Researcher: The target is the putative zinc ribbon domain-containing protein: MKTCIACGMPMKDASEFAAGDLSKDYCVHCARPDGSMQSYTEKLDGFSSFIMKTQGLNKEVADETARNIMKTLPAWQ

The starting nanobody, numbered sequentially along its chain, is: QVQLVESGGGLVQPGGSLRLSCAASGFSISEYMMTWVRQAPGKGPEWIAVILVNGNIVRTDSTKGRFTISRDNAKNTLYLQMTSLKPEDTALYYCAKLNYRKDDGKQRGPGTQVTVSS

Predicted starting complex, target first:
């Protein structure tokens, strides 16, 4: 099972790959509408917002959490 | 069908240790980022640690390295090893699955109470 290089989530079937393209190494959630991978800043903003929504953390803590997680992911090293 | 059940909390004296467990069913914890969060009385939730699918961990600086997240994929169980406990660590501790899928939202257990008091 492949994992997204940008967010670490598993990609179990084609619908989870960017643009449904099994040759991509990043997932649909880390892609722009045109299928290209989001920038660091775009992903940080989205990841932080997701953390705030799902975990109830304030923005400062969510940003810190997102940055720390992203440091460990292949796309952002 | 997805379920998370925390255990291992209780009353402990300052300086003590506890290991919290989070038993998962309905999904494999090896396939998701898993996290521990705590909520102290009168405060908002505070993120503690996350373990990534690849096994890397990230911890909050606020606990000063006293808490360590881990997992046992064979038992489908997430752990939080807590040491050098302080009264300010008193909180409800719960585990959660982090999932970007639209229909999943957040999945949390009911939590296990940790009380640090002399």
């Amino acid at each position: 099972m492949k994992t997204c290089i940008a967010c670490g989530m598993p990609m179990k079937d084609a619908s989870e790959f960017a643009a449904g393209d099994l040759s991509k190494d990043y997932c649909v959630h880390c892609a722009r509408p045109d299928g290209s991978m989001q920038s660091y800043t775009e992903k940080l903003d989205g990841f932080s917002s997701f953390i705030m929504k799902t975990q109830g953390l304030n923005k400062e803590v969510a940003d810190e959490t997102a940055r720390n997680i992203m440091k460990t992911l292949p796309a952002w090293q | 069908q997805v379920q998370l059940v925390e255990s291992g909390g209780g009353l402990v004296q300052p300086g003590g240790s506890l290991r919290l467990s989070c038993a998962a069913s309905g999904f494999s914890i090896s396939e998701y980022m898993m996290t521990w969060v705590r909520q102290a009385p009168g405060k908002g939730p505070e993120w503690i640690a996350v373990i990534l699918v690849n096994g890397n961990i990230v911890r909050t600086d606020s606990t000063k390295g006293r808490f360590t997240i881990s997992r046992d994929n064979a038992k489908n169980t997430l752990y939080l090893q807590m040491t050098s406990l302080k009264p300010e660590d008193t909180a409800l501790y719960y585990c959660a699955k982090l999932n970007y899928r639209k229909d999943d939202g957040k999945q949390r257990g009911p939590g296990t109470q940790v009380t640090v008091s002399s």

Modeller: Every structure and binding outcome here is predicted rather than measured.

Researcher: In the binder's CDR2, Val50 rests on target Ile69, while Leu52 grazes Ile69, Thr72 and Leu73. Would Val50→Ile/Leu52→Thr hurt binding?

Modeller: No, the prediction shows no real effect, so the starting design remains the parent. Ile50 still meets target Ile69 and Thr52 skims Thr72, though binder Tyr32 leaves target Met9. Isoleucine probably does the same hydrophobic job as valine.

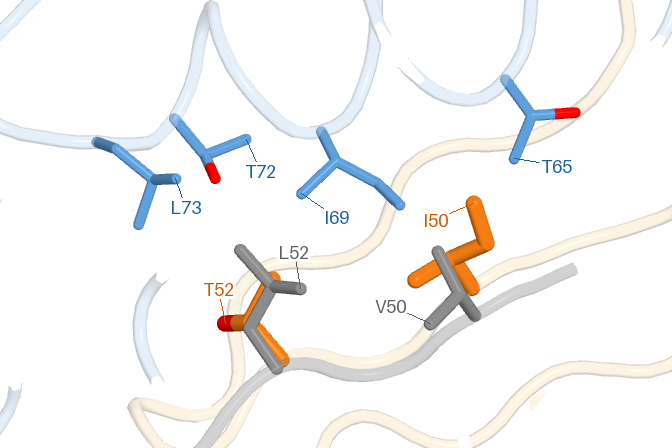
Val50→Ile/Leu52→Thr, with old side chains in gray, new ones in orange and target Thr65, Ile69, Thr72 and Leu73 in blue. Dashes in these pictures mark polar contacts in a single prediction; the description keeps to bonds found in a majority of the models.

Researcher: Glu31 in CDR1 forms a salt bridge with target Lys12, and Tyr100 in CDR3 lies against target Cys7, Met9, His29, Phe47 and Phe50. Is Glu31→Asp/Tyr100→Met predicted to bind more strongly?

Modeller: No, it appears comparable, and the parent stays. Asp31 keeps the bridge, while Met100 holds only the phenylalanines. Binder Arg101 now covers target Met9 and His29, which may compensate.

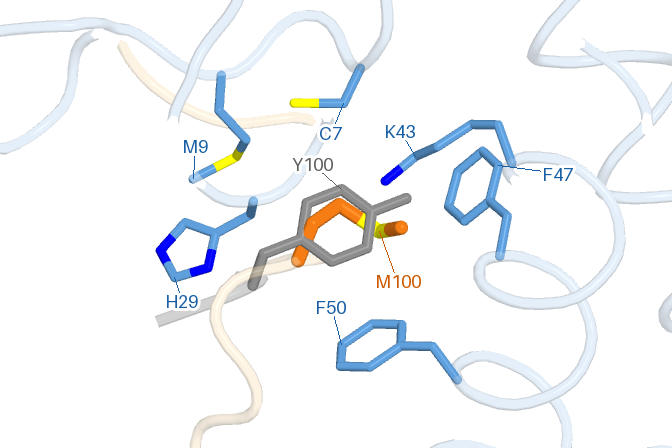
Tyr100→Met among target Cys7, Met9, His29, Phe47 and Phe50.

Researcher: Tyr32 in CDR1 touches target Met9. Is Tyr32→Trp beneficial, detrimental or neutral?

Modeller: Neutral in the prediction, so it isn't kept. Trp32 also touches Met9, and binder Tyr100 gains a hydrogen bond to target Lys43. The larger ring seems to add little to this parent.

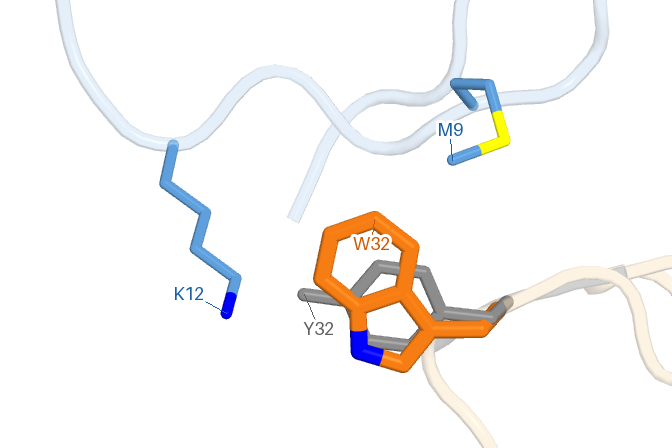
Tyr32→Trp beside target Met9 and Lys12.

Researcher: Next to Tyr100 and its largely hydrophobic patch, binder Arg101 pairs with target Glu16 but sits near the like-charged Lys12. Would binding be better or worse after Tyr100→Ile/Arg101→Lys?

Modeller: Neither, it's expected to be similar, and the parent stands. Ile100 keeps the patch except His29. Lys101 retains the Glu16 bridge, meets target Met9 and His29, and makes backbone-mediated hydrogen bonds with Pro10 and His29. Binder Asp103 also pairs with target Lys53. These gains may offset the lost ring.

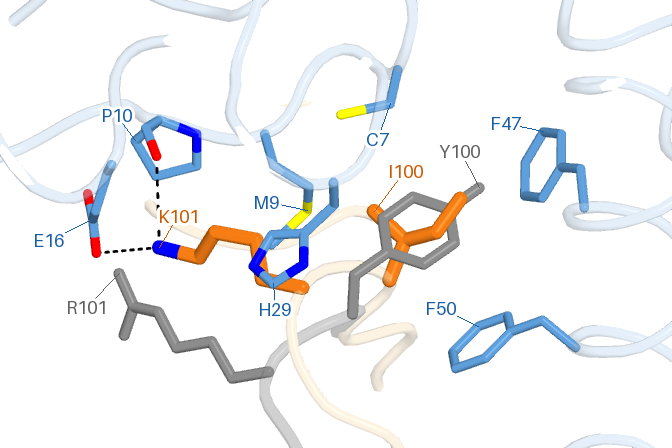
Tyr100→Ile/Arg101→Lys with target Met9, Pro10, Glu16, His29 and Phe50.

Researcher: Asn99 in CDR3 presses against target Met9. Is Asn99→Ser a neutral replacement?

Modeller: No, it's predicted to be strongly beneficial, and this becomes the parent. Ser99 only brushes target Met9 and Phe50. Binder Tyr32 shifts from Met9 to target Pro10 and hydrogen-bonds to Lys12, while Tyr100 loses target Phe47. A smaller side chain may let the neighbouring loops settle better.

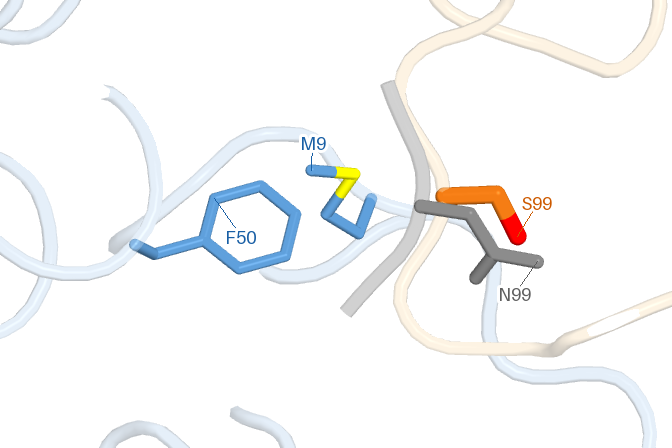
Asn99→Ser near target Met9 and Phe50.

Researcher: Val58 in CDR2 sits on target Asn68 and Ile69. Would Val58→His hurt how the binder sticks?

Modeller: Yes, it's predicted to hurt, so valine stays. His58 keeps Asn68 but trades Ile69 for target Lys71 and Thr72. Despite added contacts elsewhere, a bulkier, more polar ring probably suits this helix less well.

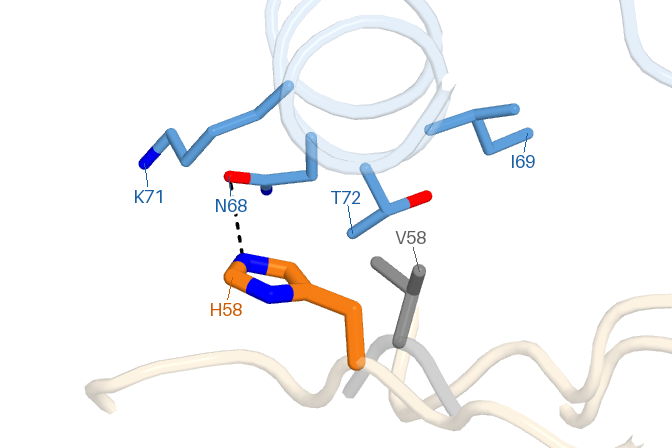
Val58→His with target Asn68, Ile69, Lys71 and Thr72.

Researcher: Binder Tyr100 now contacts target Cys7, Met9, His29 and Phe50. Is Tyr100→Trp predicted to bind more strongly?

Modeller: No, it appears to bind more weakly and is dropped. Trp100 keeps those partners and adds Phe47, but binder Tyr32 loses target Pro10 and its hydrogen bond to Lys12. The extra bulk may disturb how CDR1 sits.

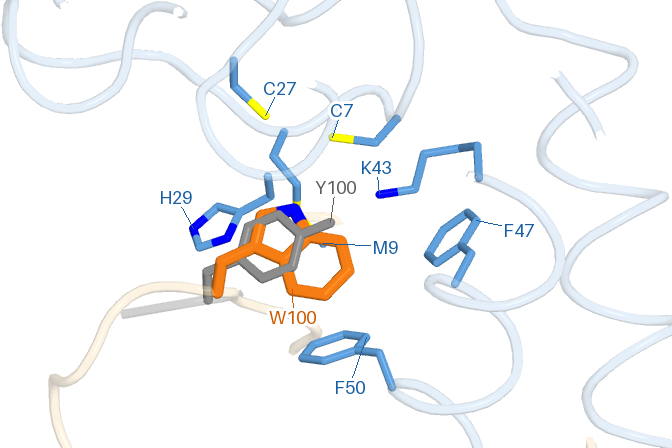
Tyr100→Trp among target Cys7, Met9, His29, Phe47 and Phe50.

Researcher: Binder Ser99 lightly touches target Met9 and Phe50. Which label fits Ser99→Gln: beneficial, detrimental or neutral?

Modeller: Neutral, as modelled, so serine remains. Gln99 makes the same faint contacts. Binder Tyr100 gains a hydrogen bond to target Lys43, while Arg101 loses both its attraction to target Glu16 and its repulsion from Lys12. Those shifts may cancel.

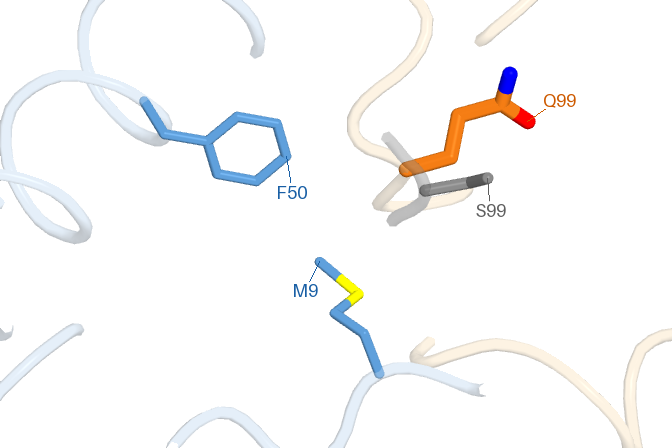
Ser99→Gln near target Met9 and Phe50.

Researcher: Arg59 in CDR2 has no stable contact with the target. Would binding be better or worse after Arg59→Tyr?

Modeller: Neither, it's predicted to be similar, leaving the parent unchanged. Tyr59 finds no lasting partner either, which probably explains the indifference. Target Leu57 passes from binder Trp47 to Pro45, and binder Val58 loses target Ile69.

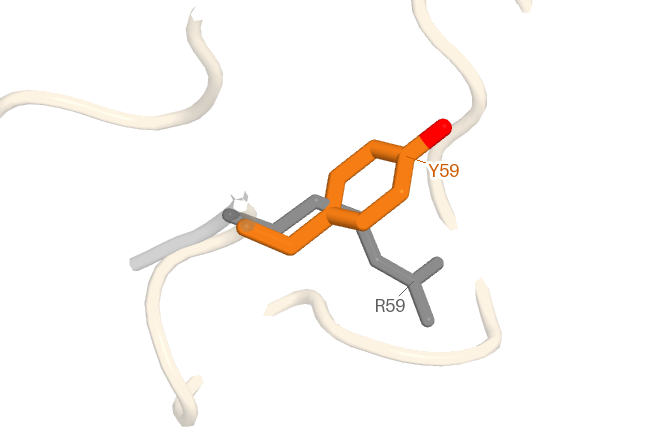
Arg59→Tyr, with no target residue close enough to draw.

Researcher: Binder Tyr32 now lies against target Pro10 and Lys12, hydrogen-bonding to the latter. Is Tyr32→Trp neutral on this parent?

Modeller: No, it's predicted to be beneficial and is carried forward. Trp32 keeps both partners without the hydrogen bond, and its broad ring may cover the proline and the lysine's carbon chain better. The same replacement is neutral alongside Asn99, so its value seems to depend on what the ring faces.

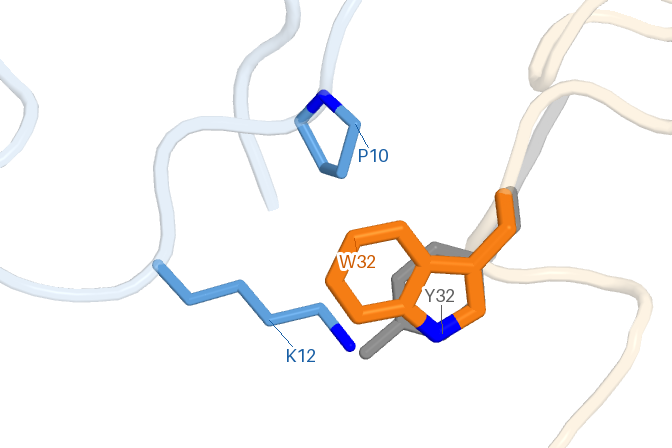
Tyr32→Trp beside target Pro10 and Lys12.

Researcher: Binder Val58 touches target Asn68, and Tyr100 covers target Cys7, Met9, His29 and Phe50. Would Val58→Ser/Tyr100→Met hurt binding?

Modeller: Yes, it's predicted to hurt badly, and neither is kept. Ser58 hydrogen-bonds to the Asn68 backbone, and Met100 meets target Cys7, Lys43 and Phe47. Binder Trp32 loses target Pro10, and Met33 loses target Gly8 and Met9. The hold on that strand seems to loosen, but this step can't single out either replacement.

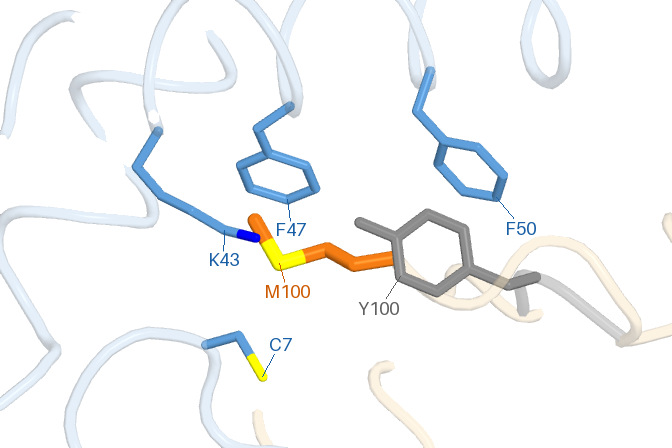
Tyr100→Met, with the old binder laid onto the new pose, near target Cys7, Lys43, Phe47 and Phe50.

Researcher: Binder Ser99 still grazes target Met9 and Phe50. With Trp32 present, is Ser99→Gln predicted to bind more strongly?

Modeller: No, it appears to bind far more weakly, so the parent stays. Gln99 presses on Met9, and binder Arg101 loses a salt bridge to target Asp13. Since glutamine is tolerated alongside Tyr32, the arrangement with Trp32 may leave less room to adjust.

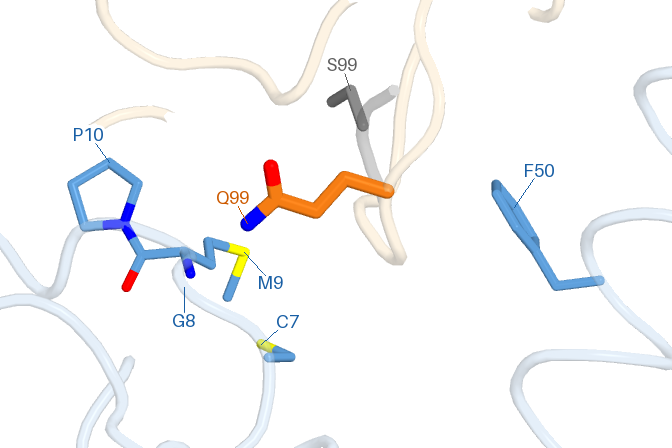
Ser99→Gln with target Cys7, Gly8, Met9, Pro10 and Phe50.

Researcher: At that same serine by target Met9 and Phe50, would you call Ser99→Val beneficial, detrimental or neutral?

Modeller: Strongly detrimental in the prediction, and it's discarded. The variant can't be placed reliably on the target, so there are no contacts to explain it. A branched side chain might strain the loop, but that is conjecture.

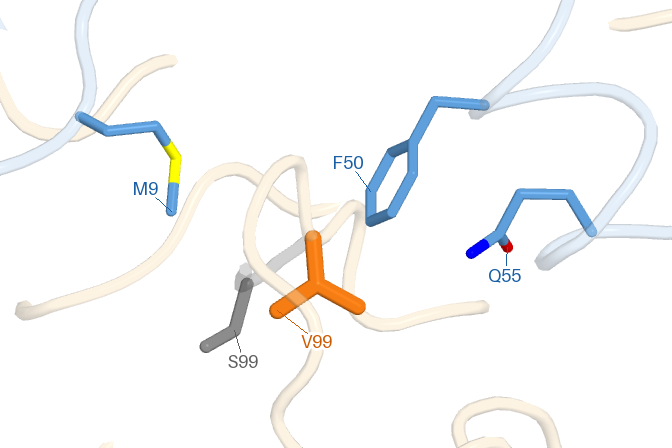
Ser99→Val with target Met9, Phe50 and Gln55.

Researcher: Binder Leu52 just reaches target Thr72 and Leu73. Would binding be better or worse after Leu52→Ile?

Modeller: Much worse, according to the prediction, so leucine stays. Ile52 skims those residues and Ile69, while binder Arg101 loses its bridges to target Asp13 and Glu16. The local contacts don't explain so large a drop.

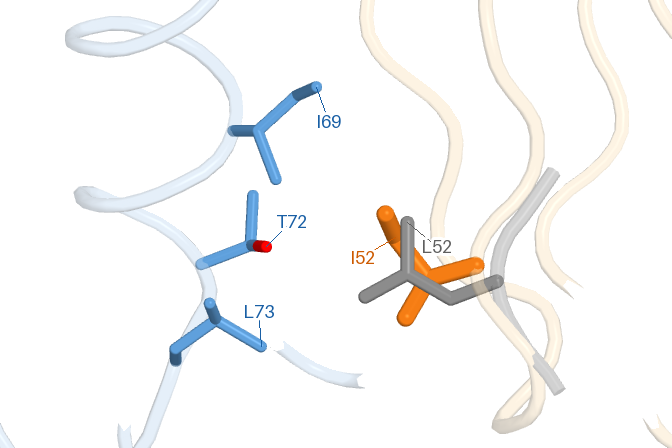
Leu52→Ile near target Ile69, Thr72 and Leu73.

Researcher: Take binder Tyr100, against target Cys7, Met9, His29 and Phe50. Is Tyr100→Glu neutral as far as binding goes?

Modeller: No, it's predicted to be highly detrimental and isn't adopted. Glu100 loses Cys7 but gains a salt bridge to target Lys43 and a backbone hydrogen bond to His29. Among other shifts, binder Met33 loses target Gly8 and Ile69. Burying a charge in this greasy patch probably costs more than the new bonds repay.

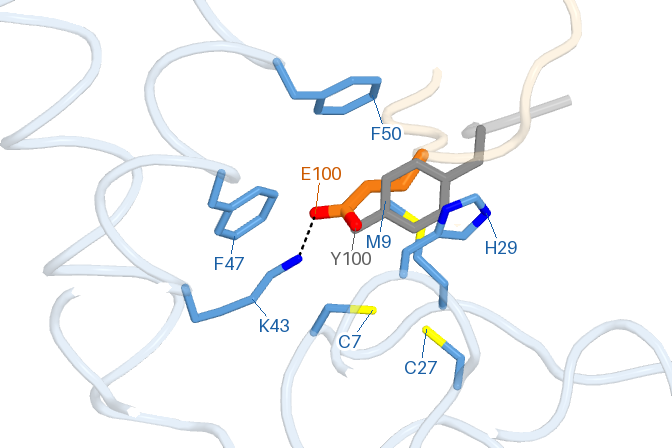
Tyr100→Glu among target Cys7, Met9, His29, Lys43 and Phe50.

Researcher: Binder Glu31 touches target Met1 and bridges to Lys12, while Ser99 brushes target Met9 and Phe50. Would Glu31→Ala/Ser99→Thr hurt?

Modeller: Yes, a large loss is predicted, so the parent stands. Ala31 keeps only Met1, Thr99 adds a faint contact with target Thr54, and binder Arg101 loses its bridge to target Asp13. The missing charge, the branching at 99, or both could be responsible.

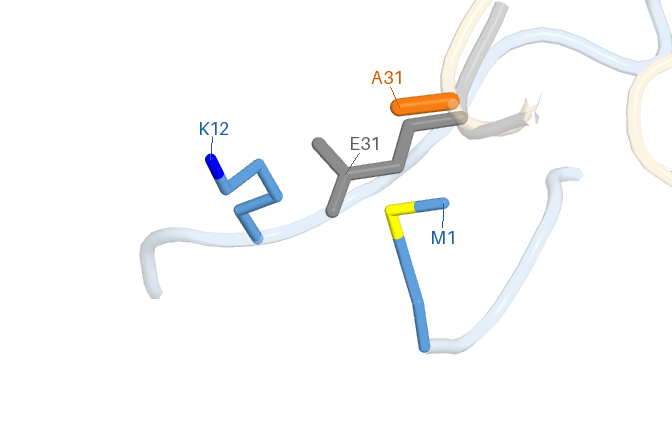
Glu31→Ala beside target Met1 and Lys12.

Researcher: Binder Trp32 rests on target Pro10 and Lys12, and Ala96 in CDR3 hardly reaches target Gln55. Is Trp32→Met/Ala96→Asn predicted to bind more strongly?

Modeller: Yes, it appears to, and both are kept. Met32 has no consistent target contact, but Asn96 lies against Gln55 and hydrogen-bonds to it. Binder Thr35 also bonds to Gln55, Leu98 reaches target Phe50, and Tyr100 bonds to target Lys43. This network may outweigh the lost ring, though neither replacement can be credited alone.

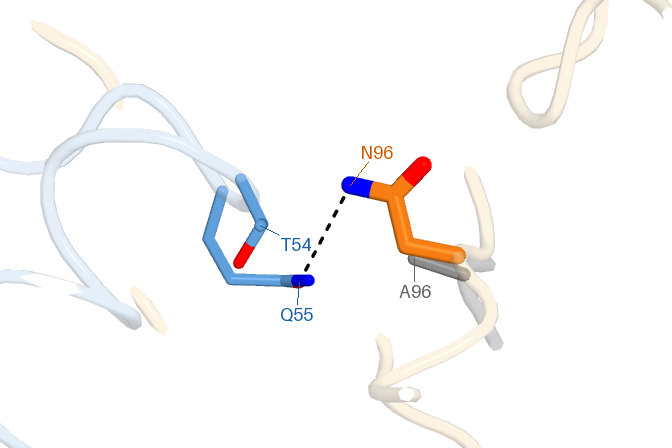
Ala96→Asn near target Thr54 and Gln55.

Researcher: Which design comes out best overall?

Modeller: The one carrying Tyr32→Met/Ala96→Asn/Asn99→Ser relative to the start. It has a confidently modelled interface and is predicted to bind far better. Its sequence is: QVQLVESGGGLVQPGGSLRLSCAASGFSISEMMMTWVRQAPGKGPEWIAVILVNGNIVRTDSTKGRFTISRDNAKNTLYLQMTSLKPEDTALYYCNKLSYRKDDGKQRGPGTQVTVSS

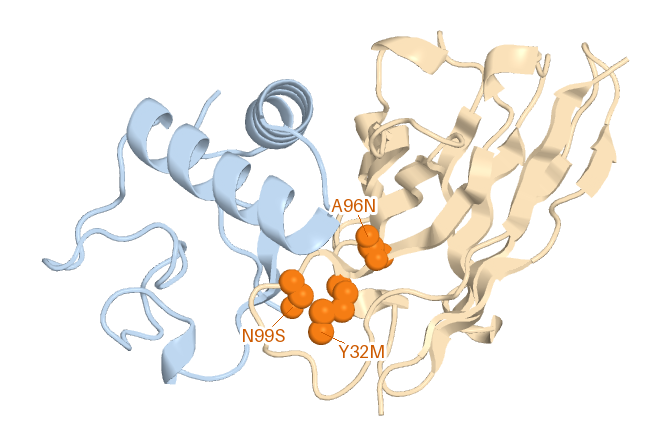
The final complex, with the target pale blue, the binder pale orange and side chains that differ from the start as orange spheres.

Researcher: What does this target want from a binder?

Modeller: The predictions favor hydrophobic cover over target Met9 and Phe50, supplied by binder Leu98 and Tyr100, with Met33 spanning target Met9 and Ile69. Binder Trp47, Val50 and Val58 extend that cover along the target helix bearing Thr65, Asn68 and Ile69. Polar partners complete the interface: Asn96 and Thr35 for target Gln55, an acid at 31 for target Lys12, and a base at 101 for target Glu16.

They also favor a small serine at binder position 99, where valine fares badly and glutamine's effect depends on the residue at 32. Position 32 itself need not touch the target, at least alongside Asn96. They disfavor glutamate or tryptophan at 100, histidine at 58 and isoleucine at 52. Extra contacts alone don't ensure better predicted binding, and residues that scarcely meet the target can be among the hardest to replace.